Tuning a nanobody against a UTRA domain-containing protein

The target was a UTRA domain-containing protein from Hyphomicrobiales, possibly just one domain of the full protein. The site combined helical surface with neighbouring loops and a strand near the C-terminus. All structures and outcomes here were computed, not measured.

Target sequence: MPVEIDRPVAGDEVVLLERTTPQRYREWLIALTGGIEGVPAEIRNRIPAPEEELKTLLARMLPGDELWLARSRRFEPTALIGNRGIAVVRNGHAVWYRIGMHH

Starting nanobody: QVQLVETGGGLVQAGGSLRLSCAASGRTFSLYSMAWFRQAPGTEREFVALITRDGSTFYADSVKGRFVISRDNDKNMAYLQMNSLKSEDTAIYYCGATRADSYWLAYSTKVYDYWGQGTQVTVSS

Predicted structure:
């Protein structure tokens, strides 16, 4: 069975941070994980385009949907609680969410 | 909840081999990418090897050609076969599990929310 990484969510399960694009989401995650210099060169040379990496999430979008950077509602990263990710937003509410980073 | 337990560590002569095992319990193992990291005294955990959910493998340069990561989804196991061991391989080895979709993010310890307690590997001359 295919592994589902995109989760349907109710709009109050995540906090919306900022409208984004696949490229800006990639850059955001790189910044949060300490930069790309720590990634082995073999891996860096084979990273797919941001849109290809997110293709299953993007396929869930309808006309008028937006992408937003988001976080879990419960969020205390110094206590290792919560996550950050990207949401599909429809009519102002998150409907799909993909976690990019756990804390 | 996922619990991870490493086994197979020990003392081995340089040039020798060890096979580490990581037993997972709880959630369906096939949903996770699995990795091995290691930590020598006074250092941060460093990436060793990754096996993704679809079976693709990636290695740190320092172990490539000597170590082989594998998984058995039916038994909820990940393995690290370590060959041609060197004194530099001495460390505590940790397995970790992540649902991160990006294999390149799985290099970062920050995306792992489940870790084992570690198993000591000591390589003597």

Numbering runs sequentially along each chain, without an antibody scheme. At the start, CDR3 made most of the contacts. Its Trp104 lay against target Arg26, Ile30, Ile47 and Glu53, with the binder's Tyr103, Leu105 and Tyr107 covering nearby surface. Each design was built on the best one so far, which I call the reference, and compared with it.

The first design combined R99D and L105D in CDR3 and was predicted to lower affinity. Arg99 had hydrogen-bonded to the backbone of target Glu4, despite lying near the like-charged target Arg7, and Leu105 had rested on target Leu29. The variant could not be placed reliably. A carboxylate facing leucine is a plausible liability, but the two edits could not be separated, and both were dropped.

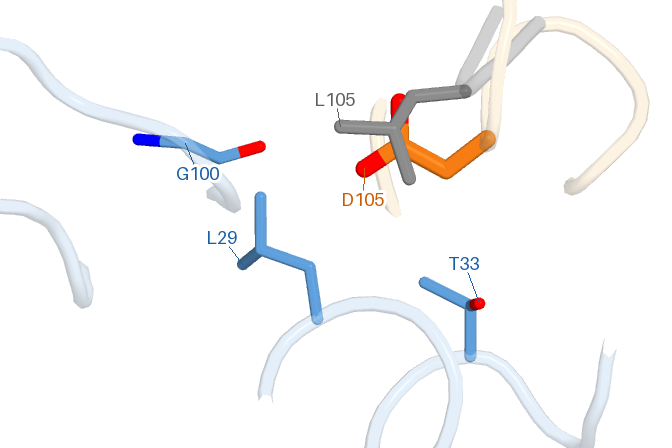
L105D overlaid on the reference pose near target Leu29, Thr33 and Gly100, with the old side chain gray, the new one orange and target residues blue. Only one of the repeated predictions is pictured each time, with dashes for its possible hydrogen bonds; some don't hold up in repeat predictions, and the text doesn't count them.

For D101R with S102I, also in CDR3, the computed verdict was an equivalent binder. Asp101 had leaned on target Ile5, whereas arginine only grazed Val3 and Ile5. Isoleucine gave up Ser102's hydrogen bond to target Glu53 and just brushed that residue and Leu29. The bond seemed dispensable in this pairing, and the reference stayed.

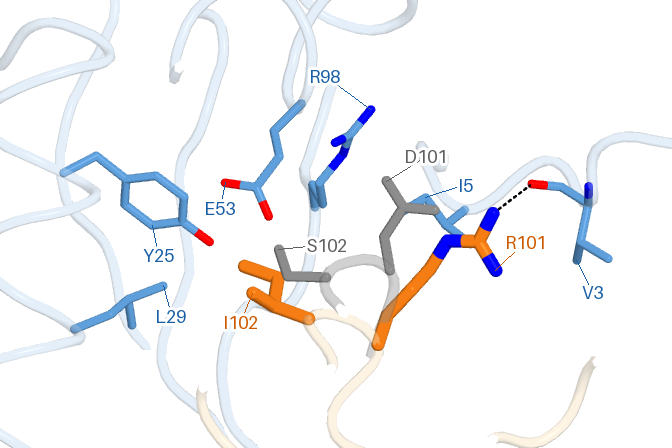
D101R and S102I with target Val3, Ile5, Leu29 and Glu53.

With V111W in CDR3, the target was expected to be held about equally tightly. Valine had touched target Met101, while the larger indole lay on Leu29 and Gly100. Binder Phe47 and Phe58 picked up contacts across target Pro40, Glu42 and Ile43, but binder Tyr107 lost Pro40. This looked like an even trade, and the edit was not kept.

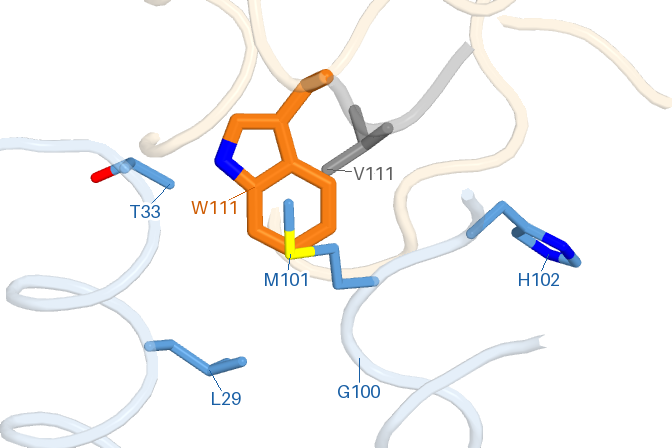
V111W with target Leu29, Gly100 and Met101.

Modelling S30Y in CDR1 with Y107K in CDR3 suggested poorer binding. Ser30 had hardly reached target Val3, but Tyr107 had covered the target's Gly38, Val39 and Pro40 and hydrogen-bonded to the Gly38 backbone. No dependable pose emerged for the variant. Replacing a ring with a flexible, charged chain on that nonpolar loop was the likelier problem, though neither edit was tried alone. Both were discarded.

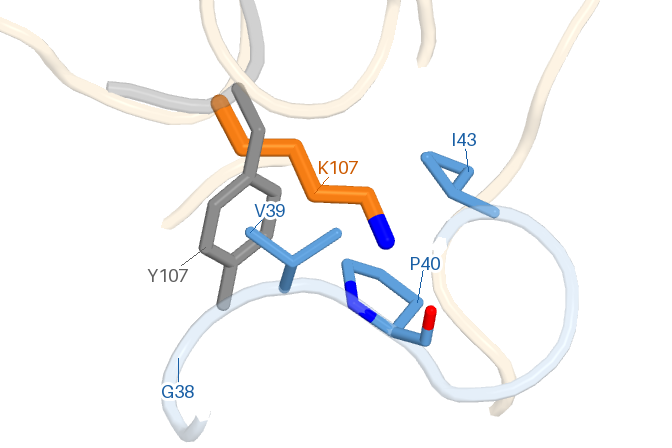
Y107K overlaid on the reference pose beside target Gly38, Val39, Pro40 and Ile43.

Against the reference, L31F in CDR1 with D101R tied on predicted affinity. Phenylalanine extended Leu31's contact with target Val3 to Met1 and Pro2, and Arg101 lay on target Ile5 as aspartate had. Binder Phe47, Phe58 and Tyr107 also gained contacts. The chain terminus may have been too mobile to reward extra packing, but the contacts alone did not explain the tie. The reference was unchanged.

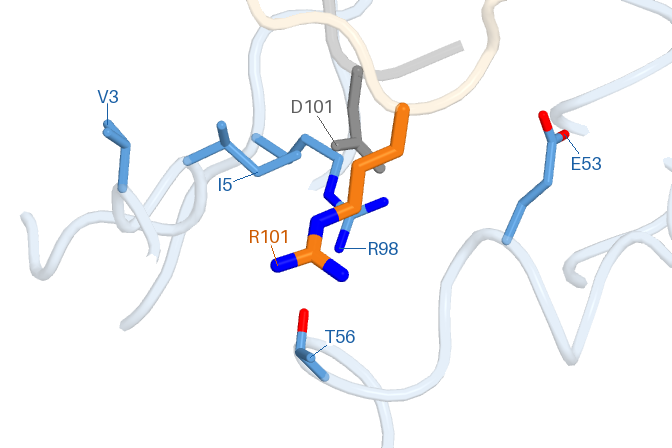
D101R with target Val3, Ile5 and Arg98.

In silico, D101S left affinity about the same. The short serine lost the contact with target Ile5 and only skimmed Ile99. Aspartate had apparently contributed little, and simply removing its charge achieved nothing, so the edit was set aside.

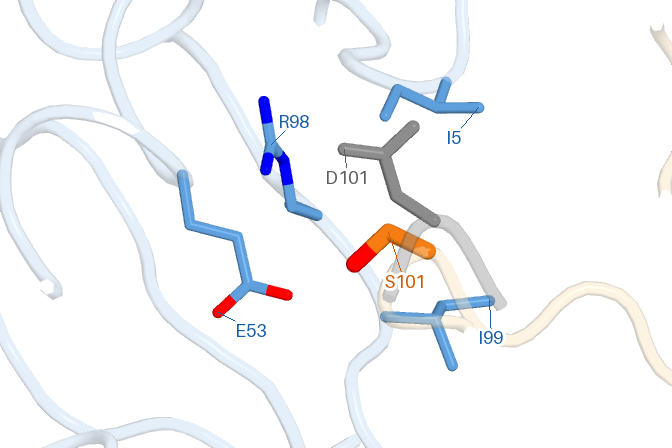
D101S with target Ile5 and Ile99.

For D101P, the modelled verdict was an improved binder. Proline kept the contact with target Ile5 and added Ile99. Elsewhere, binder Arg99 gained a hydrogen bond to target His102, Ser108 gained one to the backbone of target Thr33, and Lys110 settled against that threonine. Since serine and arginine had brought no gain here, I inferred that the ring mattered, both as a compact nonpolar surface and as a restraint on the CDR3 backbone. This became the reference.

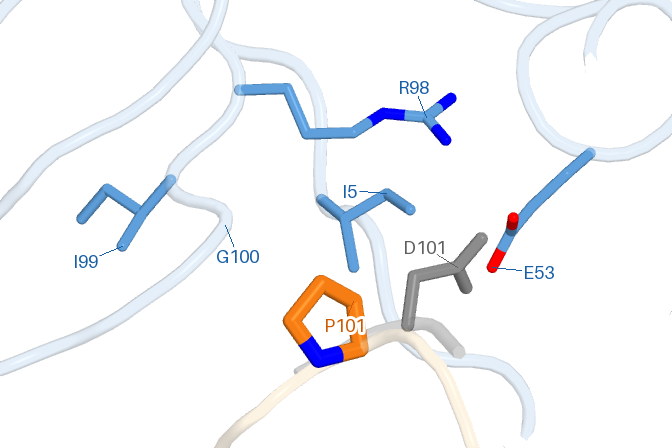
D101P with target Ile5, Arg98, Ile99 and Gly100.

With Y107F and S108R together in CDR3, the target was predicted to be held far more tightly. In the reference, Tyr107 lay on target Val39, Pro40 and Ile43 without its earlier hydrogen bond. Phenylalanine kept the first two and exchanged Ile43 for Ile36. Arg108 moved serine's packing and backbone hydrogen bond from target Thr33 to Gly34. Binder Trp104 also reached target Ile36, Tyr103 met target Pro48, and framework Asp61 bonded to the backbone of target Ala41, while Leu105 lost target Thr33.

A ring without a hydroxyl plausibly suited the nonpolar loop, and arginine is well suited to reaching exposed backbone carbonyls where a helix ends. The credit belonged to the pair, and both edits were carried forward.

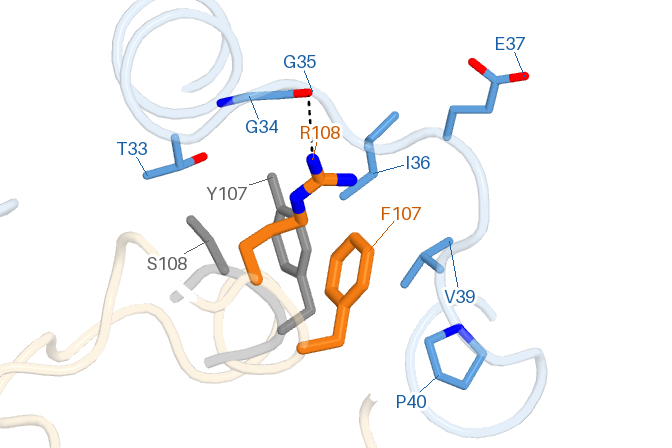
Y107F and S108R with target Thr33, Gly34, Ile36, Val39 and Pro40.

Modelling R53I with F58L, both in CDR2, pointed to much poorer binding. Arg53 had been in faint contact with target Val3 and Ile5, and isoleucine found no lasting partner. Phe58 had spanned target Glu42, Ile43 and Arg46, but leucine missed Arg46. Despite some new CDR3 contacts, the binder also lost Thr57's backbone bond to target Arg46, Phe47's contact with target Ile43 and Arg99's bond to target His102. The grip on that helix seemed to have loosened, and neither edit was kept.

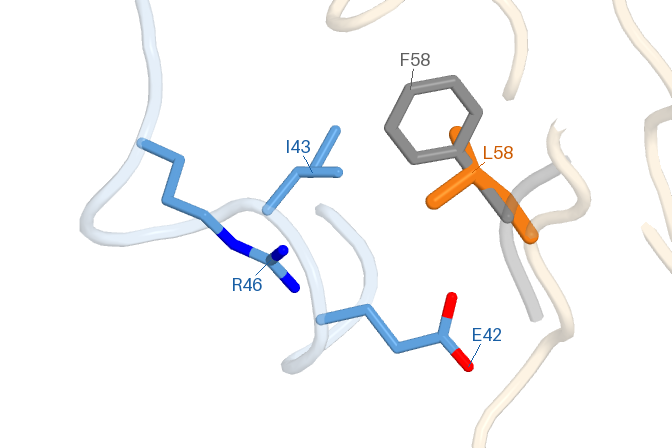
F58L with target Glu42, Ile43 and Arg46.

Against the reference, F107H lost heavily on predicted affinity. Histidine still met target Val39 and Pro40 but no longer Ile36. Binder Arg108 gained a bond to the backbone of target Glu37, yet binder Thr57, Asp61 and Lys64 lost their links to target Arg46, Ala41 and Glu42, respectively. A smaller, more polar ring probably filled this hydrophobic spot poorly, so phenylalanine stayed.

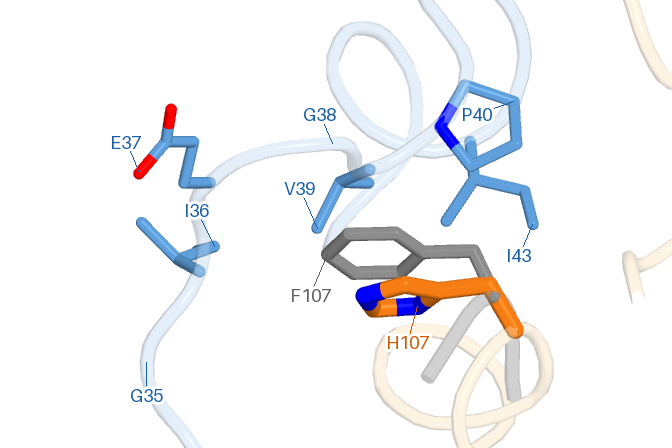
F107H with target Ile36, Val39 and Pro40.

In silico, L31V in CDR1 with Y59I in CDR2 lowered affinity sharply. Leu31's marginal contact with target Val3 disappeared with valine. Ile59 preserved tyrosine's hydrogen bond to target Glu42, which used the binder's backbone, but Asp61 and Lys64 let go of target Ala41 and Glu42. The tyrosine side chain may have supported that stretch of the binder, although the pairing left the cause open. Both edits were rejected.

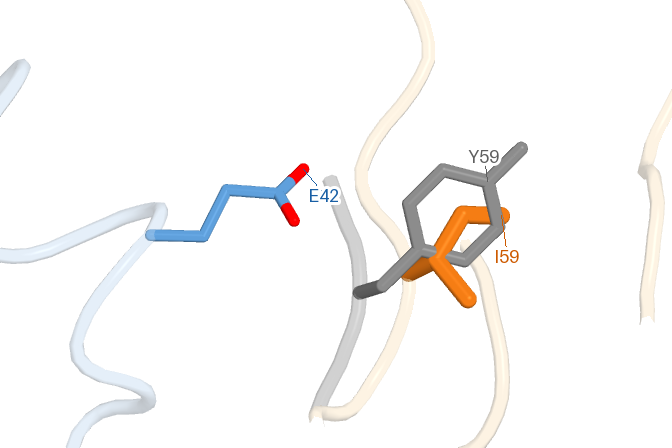
Y59I with target Glu42.

For F58L alone, the computed verdict was an impaired binder. Leucine again retained target Glu42 and Ile43 and lost Arg46. Binder Phe47, Arg99 and Tyr103 each shed a contact, while Lys110 and Asp113 gained hydrogen bonds. A flat aromatic face probably lay along the target's arginine better than a branched chain could, so Phe58 stayed. The drop was smaller than with R53I included, suggesting that R53I had carried its own cost.

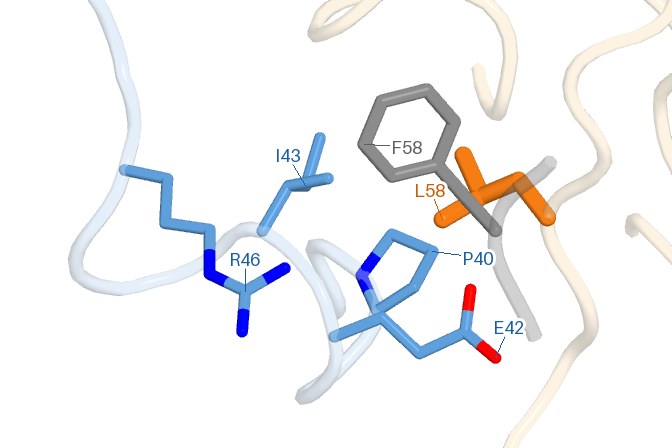
F58L with target Pro40, Glu42, Ile43 and Arg46.

With F107P, the target was expected to be held far more weakly. Proline touched target Pro40 and Ile43 but gave up Ile36 and Val39, and the same links from binder Thr57, Asp61 and Lys64 vanished as with histidine. Nonpolar character alone seemed insufficient: proline lacked the reach and may also have distorted the loop. It was not adopted.

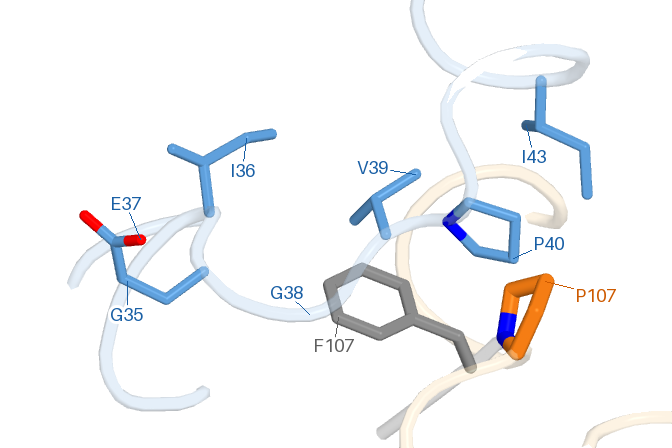
F107P with target Ile36, Val39, Pro40 and Ile43.

Modelling L105F in CDR3 suggested much poorer binding. Phenylalanine kept leucine's contacts with target Leu29 and Ile30 and added Thr33, but binder Asp61 and Lys64 lost target Ala41 and Glu42. The bulkier ring may have propped the nanobody away from its framework contacts. Leucine was retained.

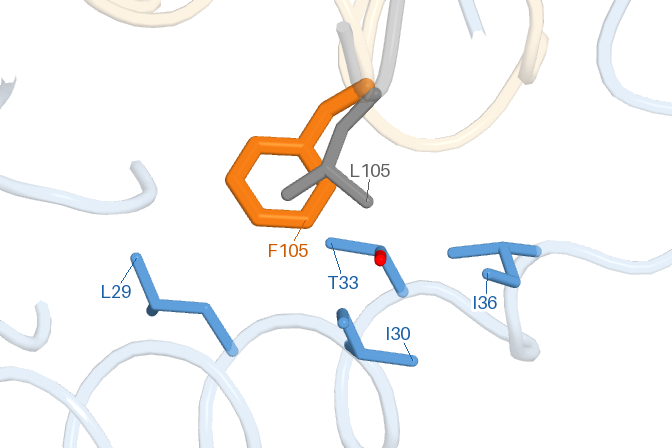
L105F with target Leu29, Ile30 and Thr33.

Against the reference, S102R lost by a wide margin on predicted affinity. Serine had simply hydrogen-bonded to target Glu53. Arginine formed salt bridges with target Glu4 and Glu53 and a hydrogen bond to Tyr25, but came close to the positively charged target Arg98. The binder also lost Thr57's bond to target Arg46, Arg99's bond to target His102 and Tyr103's contact with target Pro48, though Tyr103 gained packing on Arg46. Since isoleucine had been tolerated in an earlier pairing, length and charge repulsion were likelier causes than the loss of the hydroxyl. Serine stayed.

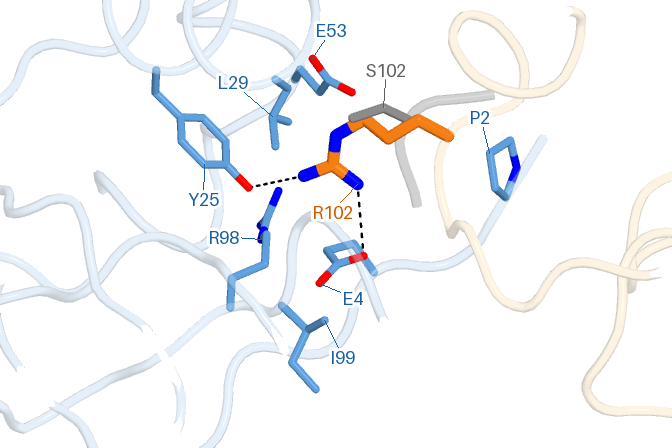
S102R with target Glu4, Tyr25, Glu53 and Arg98.

In silico, Y59H with R108H lowered affinity greatly. His59 kept the backbone bond to target Glu42. His108 exchanged arginine's hold on target Gly34 for backbone bonds to Thr33 and Gly35 and packing on Thr33, which binder Leu105 also touched. Meanwhile binder Trp104 lost target Ile36, and Thr57 and Asp61 lost their hydrogen bonds. The shorter side chain at 108 may have shifted CDR3, but Y59H could equally have been responsible. Neither was carried forward.

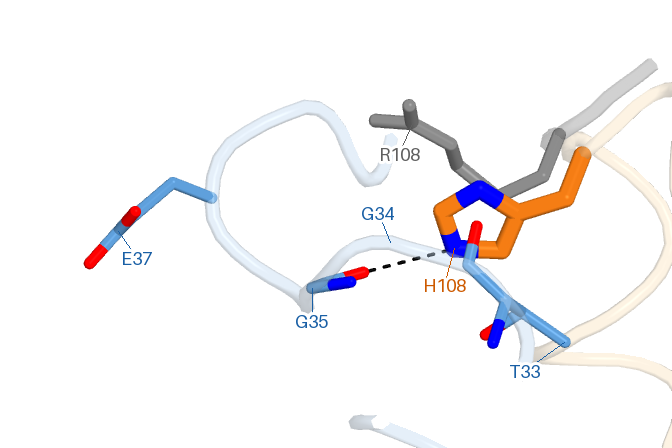
R108H with target Thr33, Gly34 and Gly35.

For D113R in CDR3, the predicted verdict was an improved binder. Asp113 had bonded to target His102 in the starting design but scarcely reached it in the reference. Arginine hydrogen-bonded to the backbone of target Leu80 and lay against Leu80 and His103. Its length and hydrogen-bond donors probably let it use a patch that aspartate could not, and the edit was kept.

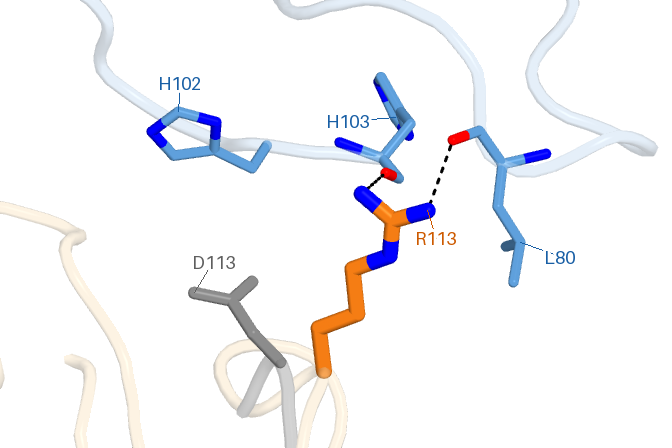
D113R with target Leu80, His102 and His103.

That design was the best overall, carrying D101P, Y107F, S108R and D113R, all in CDR3. It had a confidently modelled interface and was predicted to bind far better than the start.

Final nanobody: QVQLVETGGGLVQAGGSLRLSCAASGRTFSLYSMAWFRQAPGTEREFVALITRDGSTFYADSVKGRFVISRDNDKNMAYLQMNSLKSEDTAIYYCGATRAPSYWLAFRTKVYRYWGQGTQVTVSS

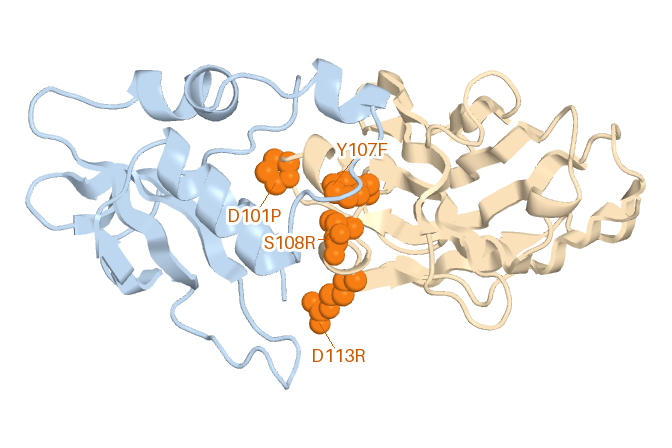
The whole final complex, with the target pale blue, the binder pale orange and the side chains that differ from the start as orange spheres.

For this target, the predictions favored a CDR3 with a well-fitted nonpolar centre: proline at 101 beside target Ile5, leucine at 105 on target Leu29 and Ile30, and phenylalanine at 107 across target Ile36 to Pro40. Binder Trp104 sat centrally among target Arg26, Ile30, Ile36, Ile47 and Glu53, though it was never varied. Around that centre, they favored a small serine at 102 facing target Glu53, and arginines reaching target backbone from 108 (tested as a gain only alongside Y107F) and 113.

They also favored preserving a second contact patch, where binder Phe47, Thr57, Phe58, Tyr59, Asp61 and Lys64 met target Pro40 to Arg46, with an aromatic ring at 58. Every large predicted loss broke some of those links. The substitutions to avoid were smaller or more polar residues at 107, leucine at 58, a bulky ring at 105 and arginine at 102. Designs with aspartates at 99 and 105, or without Tyr59, also fared worse, although those edits were only tried in pairs.